# Nanobody mutations against a transcriptional regulator

The surface that this nanobody covered on its target, a transcriptional regulator, combined several helices with a loop near the end of the chain. It offered aromatic and aliphatic side chains interspersed with polar ones.

Target sequence: MIRQKILQQLLEWIECNLEHPISIEDIAQKSGYSRRNIQLLFRNFMHVPLGEYIRKRRLCRAAILVRLTAKSMLDIALSLHFDSQQSFSREFKKLFGCSPREYRHRDYWDLANIFPSF

Starting nanobody: QVQLVESGGGVVQPGRSLRLSCAASGFTISFFATGWYRQAPGKQRELVASISHGGGRTNYADSVKGRFTISRDNSKNTMYLQMNSLKPEDTAVYYCAKGDPFRPGSADYWGQGTQVTVSS

A model of the two together, with the target as the first chain:
Amino acid sequence: MIRQKILQQLLEWIECNLEHPISIEDIAQKSGYSRRNIQLLFRNFMHVPLGEYIRKRRLCRAAILVRLTAKSMLDIALSLHFDSQQSFSREFKKLFGCSPREYRHRDYWDLANIFPSF
Amino acid sequence: QVQLVESGGGVVQPGRSLRLSCAASGFTISFFATGWYRQAPGKQRELVASISHGGGRTNYADSVKGRFTISRDNSKNTMYLQMNSLKPEDTAVYYCAKGDPFRPGSADYWGQGTQVTVSS
Repeated sequence: MIRQKILQQLLEWIECNLEHPISIEDIAQKSGYSRRNIQLLFRNFMHVPLGEYIRKRRLCRAAILVRLTAKSMLDIALSLHFDSQQSFSREFKKLFGCSPREYRHRDYWDLANIFPSF
Repeated sequence: QVQLVESGGGVVQPGRSLRLSCAASGFTISFFATGWYRQAPGKQRELVASISHGGGRTNYADSVKGRFTISRDNSKNTMYLQMNSLKPEDTAVYYCAKGDPFRPGSADYWGQGTQVTVSS
């Protein structure tokens, strides 16, 4: 129960801080676990490595920005702490099956029936 | 493995209430967004209610606002849908679903469904 509560609070903190730097040291201090132990605990409960979780949540936030704003792909990549627009576009395509530019220009978007990812 | 099992469906008269349960196994329900869909015969599946991973945000279809309430009991790893003031148009198979944190707009796991029938 206490480990689940700590992880629940960490997930909320990560979600609120996707546009800010997130270090493993910050996560360890916030959780009260060592760097290694929080990564093991996170992987055990979430079934993905902590770093991968953060990157993929940032890609999901990026998908919202790509569809709902006029921000450039460079600005989106930088605000979400990707190393470059190129790496952002590559990772985005890997997760969503198309480039961010293609995603922005889709003909159809049904927001009424979108199940939240978070 | 991940499983979601719905229960609590049945046949009720208009104006009555039902509470649906969704027992989750293979994952911790409070770490993911979860929700309820329904599908009436000949109609597309529609999102009825959803609750965020931390439980702080809930959303409802307009047709059920004020009548349905989604909730969770994290100690039992179970989600609920309290359905009050039921109407014949609420007749459908109700499914619980788990969100995919990496695929907006998608559920990655579903239950088998439970039938709710509202009739005189």

The binder's CDR1 lay against target helices around Leu11 and Met46, while CDR3 reached the target's Tyr53 and Arg57. All three CDRs and part of the framework met the target loop from Phe115 to Phe118. Numbering is sequential along each chain and follows no antibody scheme. Every structure and binding outcome here was computed, not measured.

Each variant was made from, and compared with, the current lead, initially the starting nanobody.

## Tryptophan in place of Pro101

Pro101 in CDR3 made a backbone hydrogen bond to the target's Arg57. The tryptophan variant was predicted to bind far less avidly than the current lead and could not be placed reliably. Proline's compact, rigid ring may have kept the loop in shape.

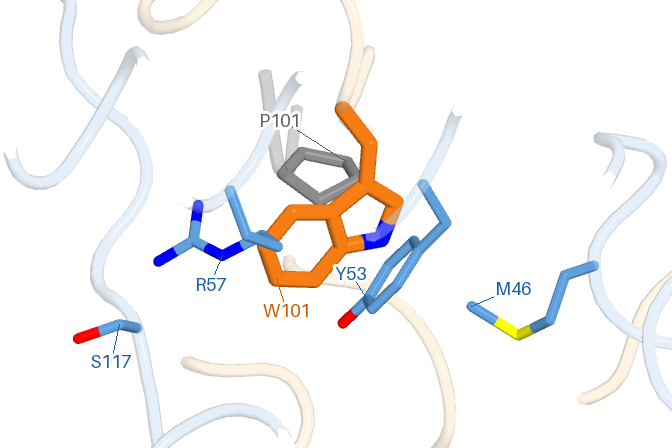
Tryptophan (orange) in place of Pro101 (gray), with target Met46, Tyr53, Arg57 and Ser117 (blue). Only one of the repeated predictions is pictured each time, with dashes for its possible hydrogen bonds; the discussion ignores those that don't recur across predictions.

## Valine in place of Thr34

Thr34 in CDR1 only grazed the target's Phe115. With valine, predicted engagement was comparable to the current lead's. The contact stayed marginal, and since the side chains are similarly shaped, the hydroxyl appeared dispensable.

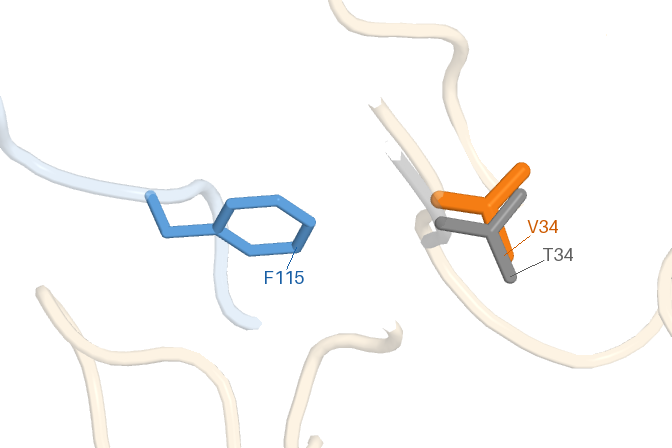
Valine in place of Thr34, beside target Phe115.

## Alanine in place of Gly35

Gly35 in CDR1 scarcely reached the target's Phe115. Carrying alanine, the binder was expected to attach about as firmly as before. The new methyl group rested on Phe115, but binder residues Ala33 and Leu47 lost their packing against the same target loop, perhaps cancelling the gain.

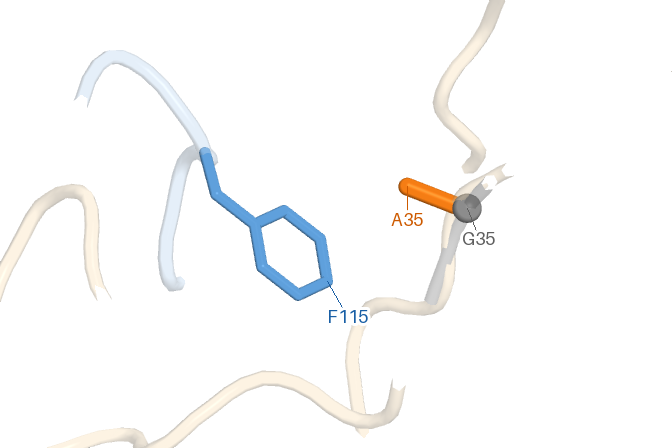
Alanine in place of Gly35, beside target Phe115.

## Tryptophan in place of Ser52

Ser52 in CDR2 brushed the target's Phe118. The tryptophan variant was predicted to bind about as well as the current lead. Its ring lay against target Pro116 and Phe118, and the contacts did not explain why this extra packing brought no benefit.

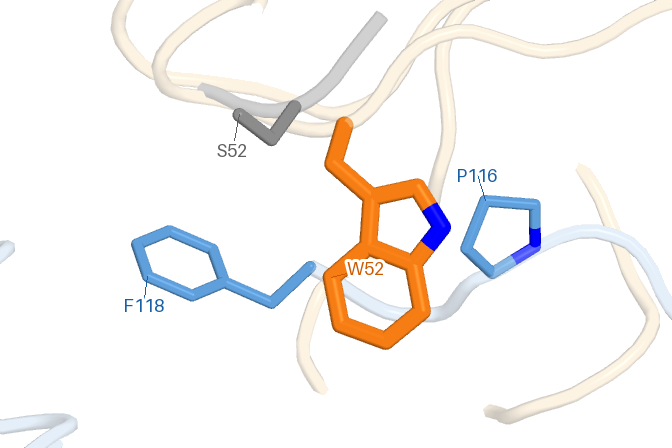
Tryptophan in place of Ser52, with target Pro116 and Phe118.

## Tryptophan in place of Lys98

Lys98 in CDR3 had little contact with the target's Phe115. Tryptophan greatly reduced modelled engagement, leaving no dependable binding geometry. A bulky ring at the base of CDR3 may have disturbed the loop's own structure.

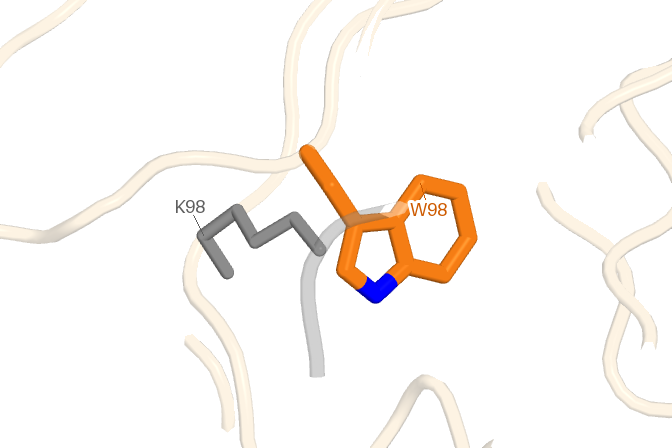
Tryptophan in place of Lys98, with no target residue near enough to draw.

## Glutamate in place of Ala33 and methionine in place of Gly54

Ala33 in CDR1 sat against the target's Pro116 and Phe118, while Gly54 in CDR2 grazed target Gln8. Carrying both mutations, the binder was expected to attach far less firmly, and its position became uncertain. A charge beside nonpolar rings or the loss of glycine's flexibility could have been responsible.

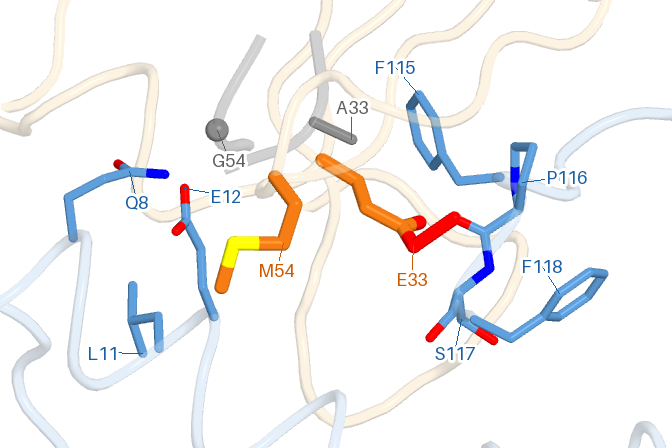
Glutamate in place of Ala33 and methionine in place of Gly54, near target Gln8, Pro116 and Phe118.

## Tyrosines in place of Thr34 and Pro101

The binder's Thr34 skimmed target Phe115, and its Pro101 backbone bonded to target Arg57. The double tyrosine variant was predicted to bind far less avidly, with no reliable complex. This echoed the earlier aromatic replacement of Pro101, although Tyr34 may also have contributed.

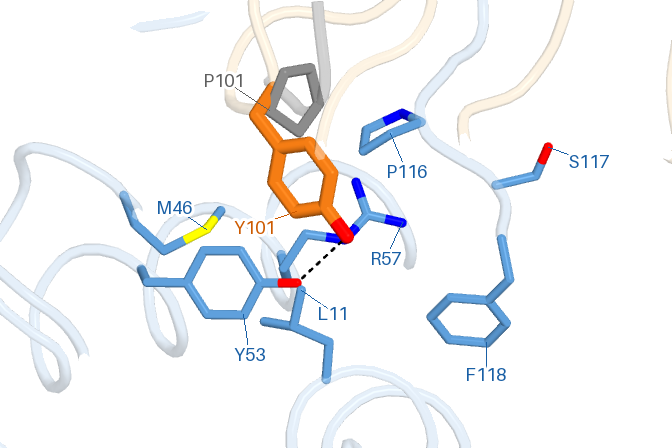
Tyrosine in place of Pro101, near target Met46, Tyr53 and Arg57.

## Valine in place of Thr34 and serine in place of Asp100

The binder's Thr34 and Asp100, the latter in CDR3, lightly touched target Phe115 and Ser117, respectively. Together, the mutations reduced predicted engagement. Val34 stayed peripheral and Ser100 made no lasting target contact, though Pro101 gained packing against target Tyr53. Because valine alone had been neutral, the likelier cause was losing the aspartate, which may have braced CDR3.

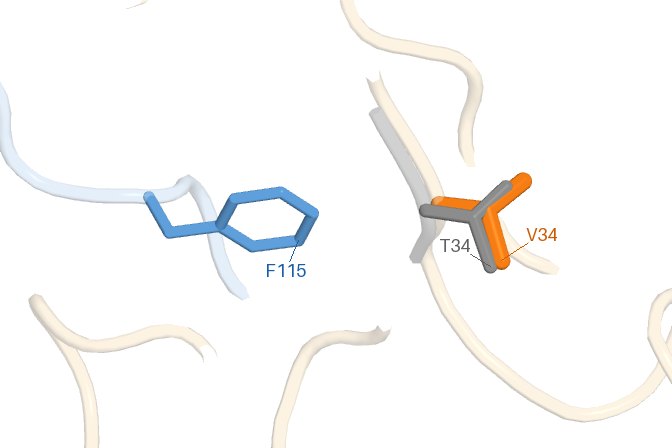
Valine in place of Thr34, with target Phe115.

## Tyrosine in place of Phe31 and arginine in place of Lys98

Phe31 in CDR1 nestled among the target's Gln4, Leu7, Gln8, Leu11, Phe45 and Met46, whereas the binder's Lys98 hardly met target Phe115. With both mutations, the binder was expected to attach far less firmly, and no trustworthy arrangement emerged. Burying a hydroxyl in a largely nonpolar patch may have been costly, or arginine may have unsettled CDR3.

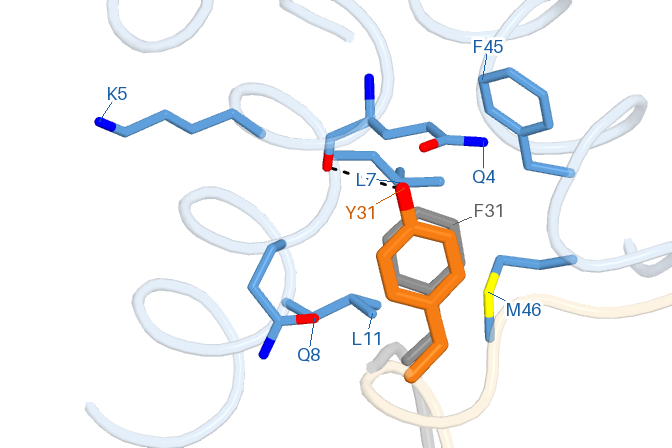
Tyrosine in place of Phe31, near target Leu7, Leu11, Phe45 and Met46.

## Isoleucine in place of Phe102

Phe102 in CDR3 pressed against the target's Val48, Tyr53, Lys56 and Arg57. The isoleucine variant was predicted to bind far less avidly and had no convincing placement. A branched side chain probably could not reproduce the fit of a flat ring against tyrosine and the long stems of lysine and arginine.

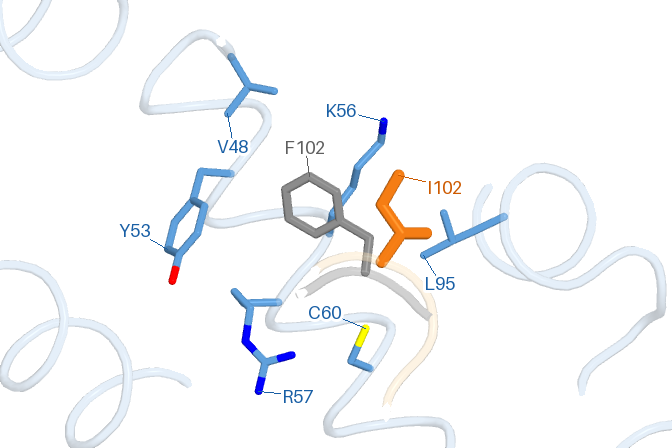
Isoleucine in place of Phe102, laid onto the earlier design's pose, near target Val48, Tyr53, Lys56 and Arg57.

## Isoleucine in place of Ala97 and phenylalanine in place of Arg103

In CDR3, Ala97 rested on target Phe115, and Arg103 grazed target Cys60 and Ser117. The pair of mutations sharply reduced computed engagement, leaving the complex poorly defined. Crowding at position 97 and loss of charge at 103 were both plausible causes.

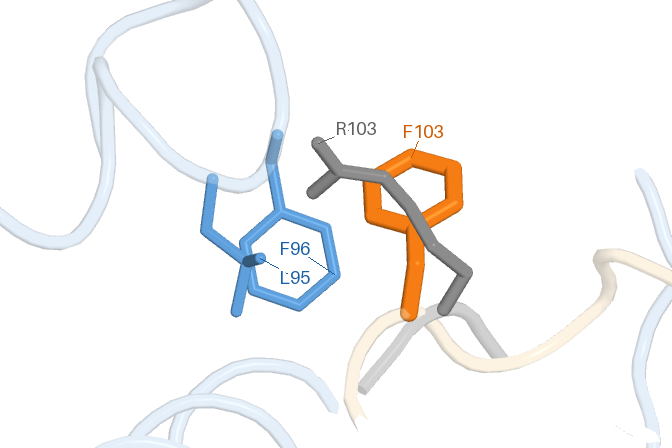
Phenylalanine in place of Arg103, with target Leu95 and Phe96.

## Isoleucine in place of Arg103

Here the binder's Arg103, with its faint contacts to target Cys60 and Ser117, was changed alone. Carrying isoleucine, the binder was expected to attach far less firmly and could not be positioned with confidence. Such slight contacts did not explain so large a loss.

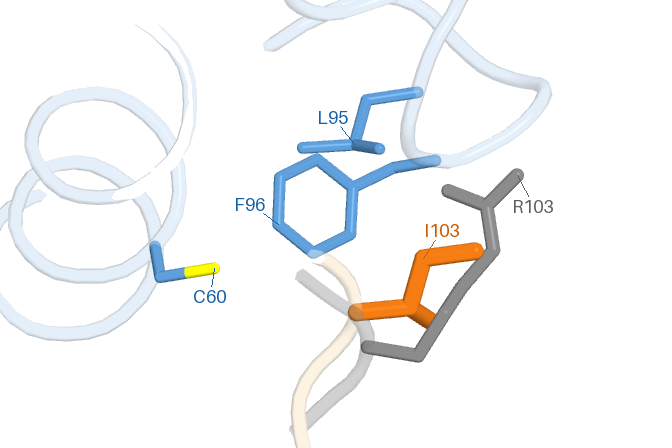
Isoleucine in place of Arg103, with target Cys60, Leu95 and Phe96.

## Lysine in place of Arg103

The same arginine, at the edge of target Cys60 and Ser117, next became lysine. This variant was predicted to bind about as well as the current lead and kept both light contacts. Set beside the hydrophobic replacements, it suggested that the position needed a long, flexible, positively charged side chain.

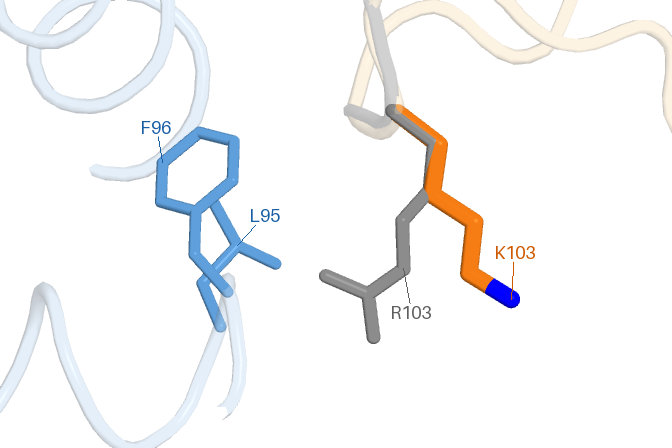
Lysine in place of Arg103, with target Leu95 and Phe96.

## Alanine in place of Gly99

Gly99 in CDR3 only brushed the target's Phe115 and Pro116. Alanine improved predicted engagement, and this variant became the current lead. Ala99 packed against target Phe115 and Ser117, and the binder's Ser50 also reached Phe115. Binder residues Ala33, Phe102 and Pro104 lost contact with target Pro116, Val48 and Ser117, respectively. The methyl group probably filled a small gap and may have stiffened CDR3.

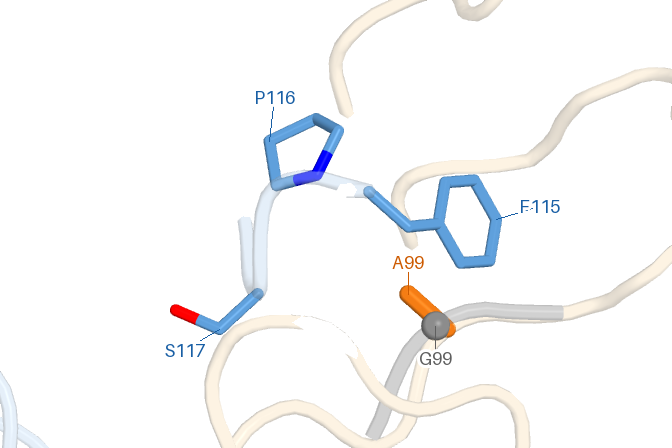
Alanine in place of Gly99, with target Phe115, Pro116 and Ser117.

## Serine in place of His53

His53 in CDR2 touched the target's Leu11, Glu12 and Phe118 and hydrogen-bonded to Glu12. Carrying serine, the binder was expected to attach more firmly, so the mutation joined Ala99 in the current lead. Ser53 kept only the Phe118 contact. The binder's Ala33 regained target Pro116, while Ala99 lost target Ser117. A smaller residue may have let the surfaces settle together, outweighing the lost hydrogen bond.

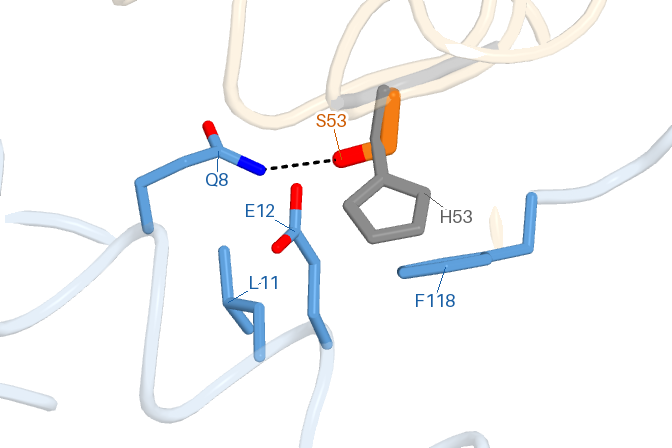
Serine in place of His53, near target Leu11, Glu12 and Phe118.

## Arginine in place of Ser30

Ser30 in CDR1 hydrogen-bonded to the target's Gln8 through both backbone and side chain. The arginine variant was predicted to bind about as well as the current lead and was not kept. Arg30 traded those bonds for packing against target Gln4, apparently an even exchange.

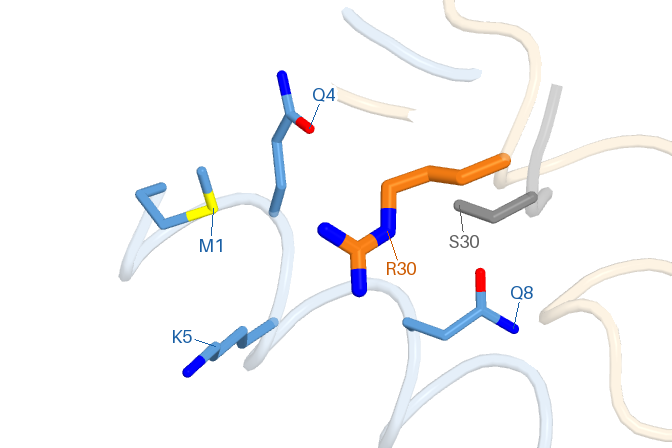
Arginine in place of Ser30, near target Gln4, Lys5 and Gln8.

## Tryptophan in place of Phe102

In the current lead, Phe102 lay against the target's Tyr53, Lys56 and Arg57. Tryptophan greatly reduced modelled engagement, despite touching the same residues. Elsewhere, the binder's Ser30 lost a hydrogen bond to target Gln8, and its Ser50 and Ala97 came away from target Phe115. Binder Leu47 gained a backbone hydrogen bond to target Asn113, and Ala99 regained target Ser117. The larger ring may have shifted the whole binder.

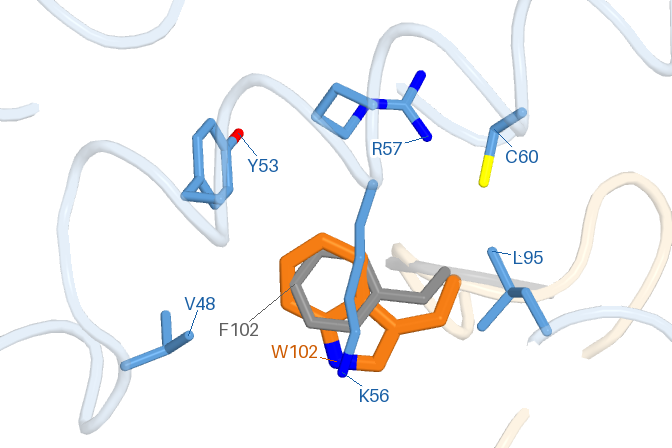
Tryptophan in place of Phe102, near target Tyr53, Lys56 and Arg57.

## Arginine in place of Ala33 and histidine in place of Ser53

The binder's Ala33 touched target Pro116 and Phe118, and its Ser53 also met Phe118. Carrying both mutations, the binder was expected to attach far less firmly. Arg33 kept alanine's contacts and hydrogen-bonded to the Phe118 backbone, while His53 touched Phe118 and bonded to target Glu12. However, binder Ser30 lost a hydrogen bond to target Gln8, and Ser50 and Ala97 lost packing against target Pro116 and Phe115, respectively. Restoring histidine probably explained part of the decline, and arginine's bulk may have added to it.

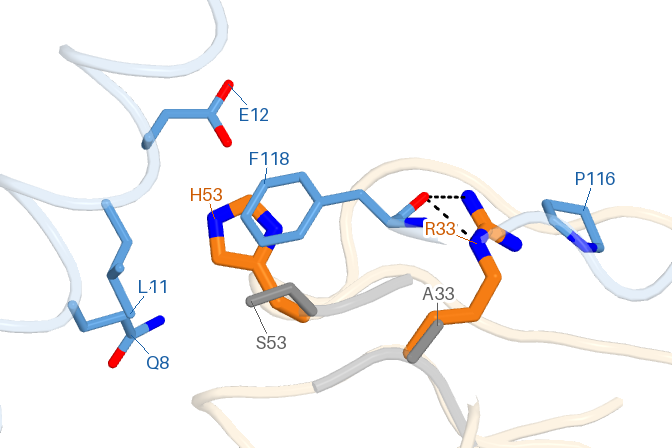
Arginine in place of Ala33 and histidine in place of Ser53, near target Glu12, Pro116 and Phe118.

## Leucine in place of Phe31 and valine in place of Ala107

The binder's Phe31 occupied the helical patch around target Leu7, Leu11 and Met46, and Ala107 in CDR3 rested on target Phe115. This variant was predicted to bind more avidly and became the current lead. Leu31 kept phenylalanine's partners except target Gln4, which binder Thr28 picked up, and Val107 stayed on Phe115. The binder's Ser30 lost a hydrogen bond to target Gln8, and its Pro104 left target Phe96. Either mutation, or both, may have refined the hydrophobic fit.

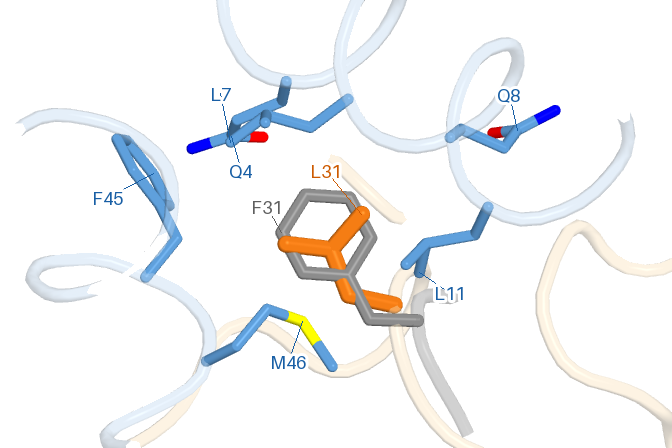
Leucine in place of Phe31, near target Leu7, Gln8, Leu11, Phe45 and Met46.

## The final design

The best design carried leucine in place of Phe31, serine in place of His53, alanine in place of Gly99 and valine in place of Ala107. It was predicted to bind far better than the starting nanobody, with a confidently modelled interface.

Final sequence: QVQLVESGGGVVQPGRSLRLSCAASGFTISLFATGWYRQAPGKQRELVASISSGGGRTNYADSVKGRFTISRDNSKNTMYLQMNSLKPEDTAVYYCAKADPFRPGSVDYWGQGTQVTVSS

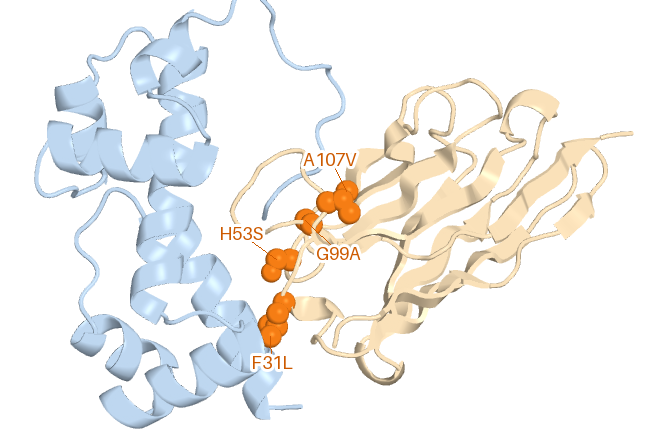
The whole final complex, with the target pale blue, the binder pale orange and side chains that differ from the start as orange spheres.

## What this target wants from a binder

The predictions favored a close, largely nonpolar fit around the target's Phe115, supplied by framework Tyr37 and Leu47 together with the binder's Ser50, Ala97, Ala99 and Val107. Small side chains at binder positions 33 and 53 suited the neighboring stretch around target Phe118. The binder's Gly105 and Arg57 held this loop through hydrogen bonds to its backbone.

On the helices, the models favored a hydrophobic residue at binder position 31, with leucine tested only alongside Val107. At position 102 they preferred phenylalanine to both isoleucine and tryptophan. They also favored keeping Lys98, Asp100 and Pro101 in CDR3, along with a positive residue at 103, where arginine in the final design bonded to the backbone of target Leu95.

The predictions argued against bulky aromatics at binder positions 98 and 101, hydrophobic residues at 103 and, on the weaker evidence of paired mutations, charges at 33. Extra contacts alone did not ensure better predicted binding, and the gains came from small or medium-sized side chains that appeared to fit the space available.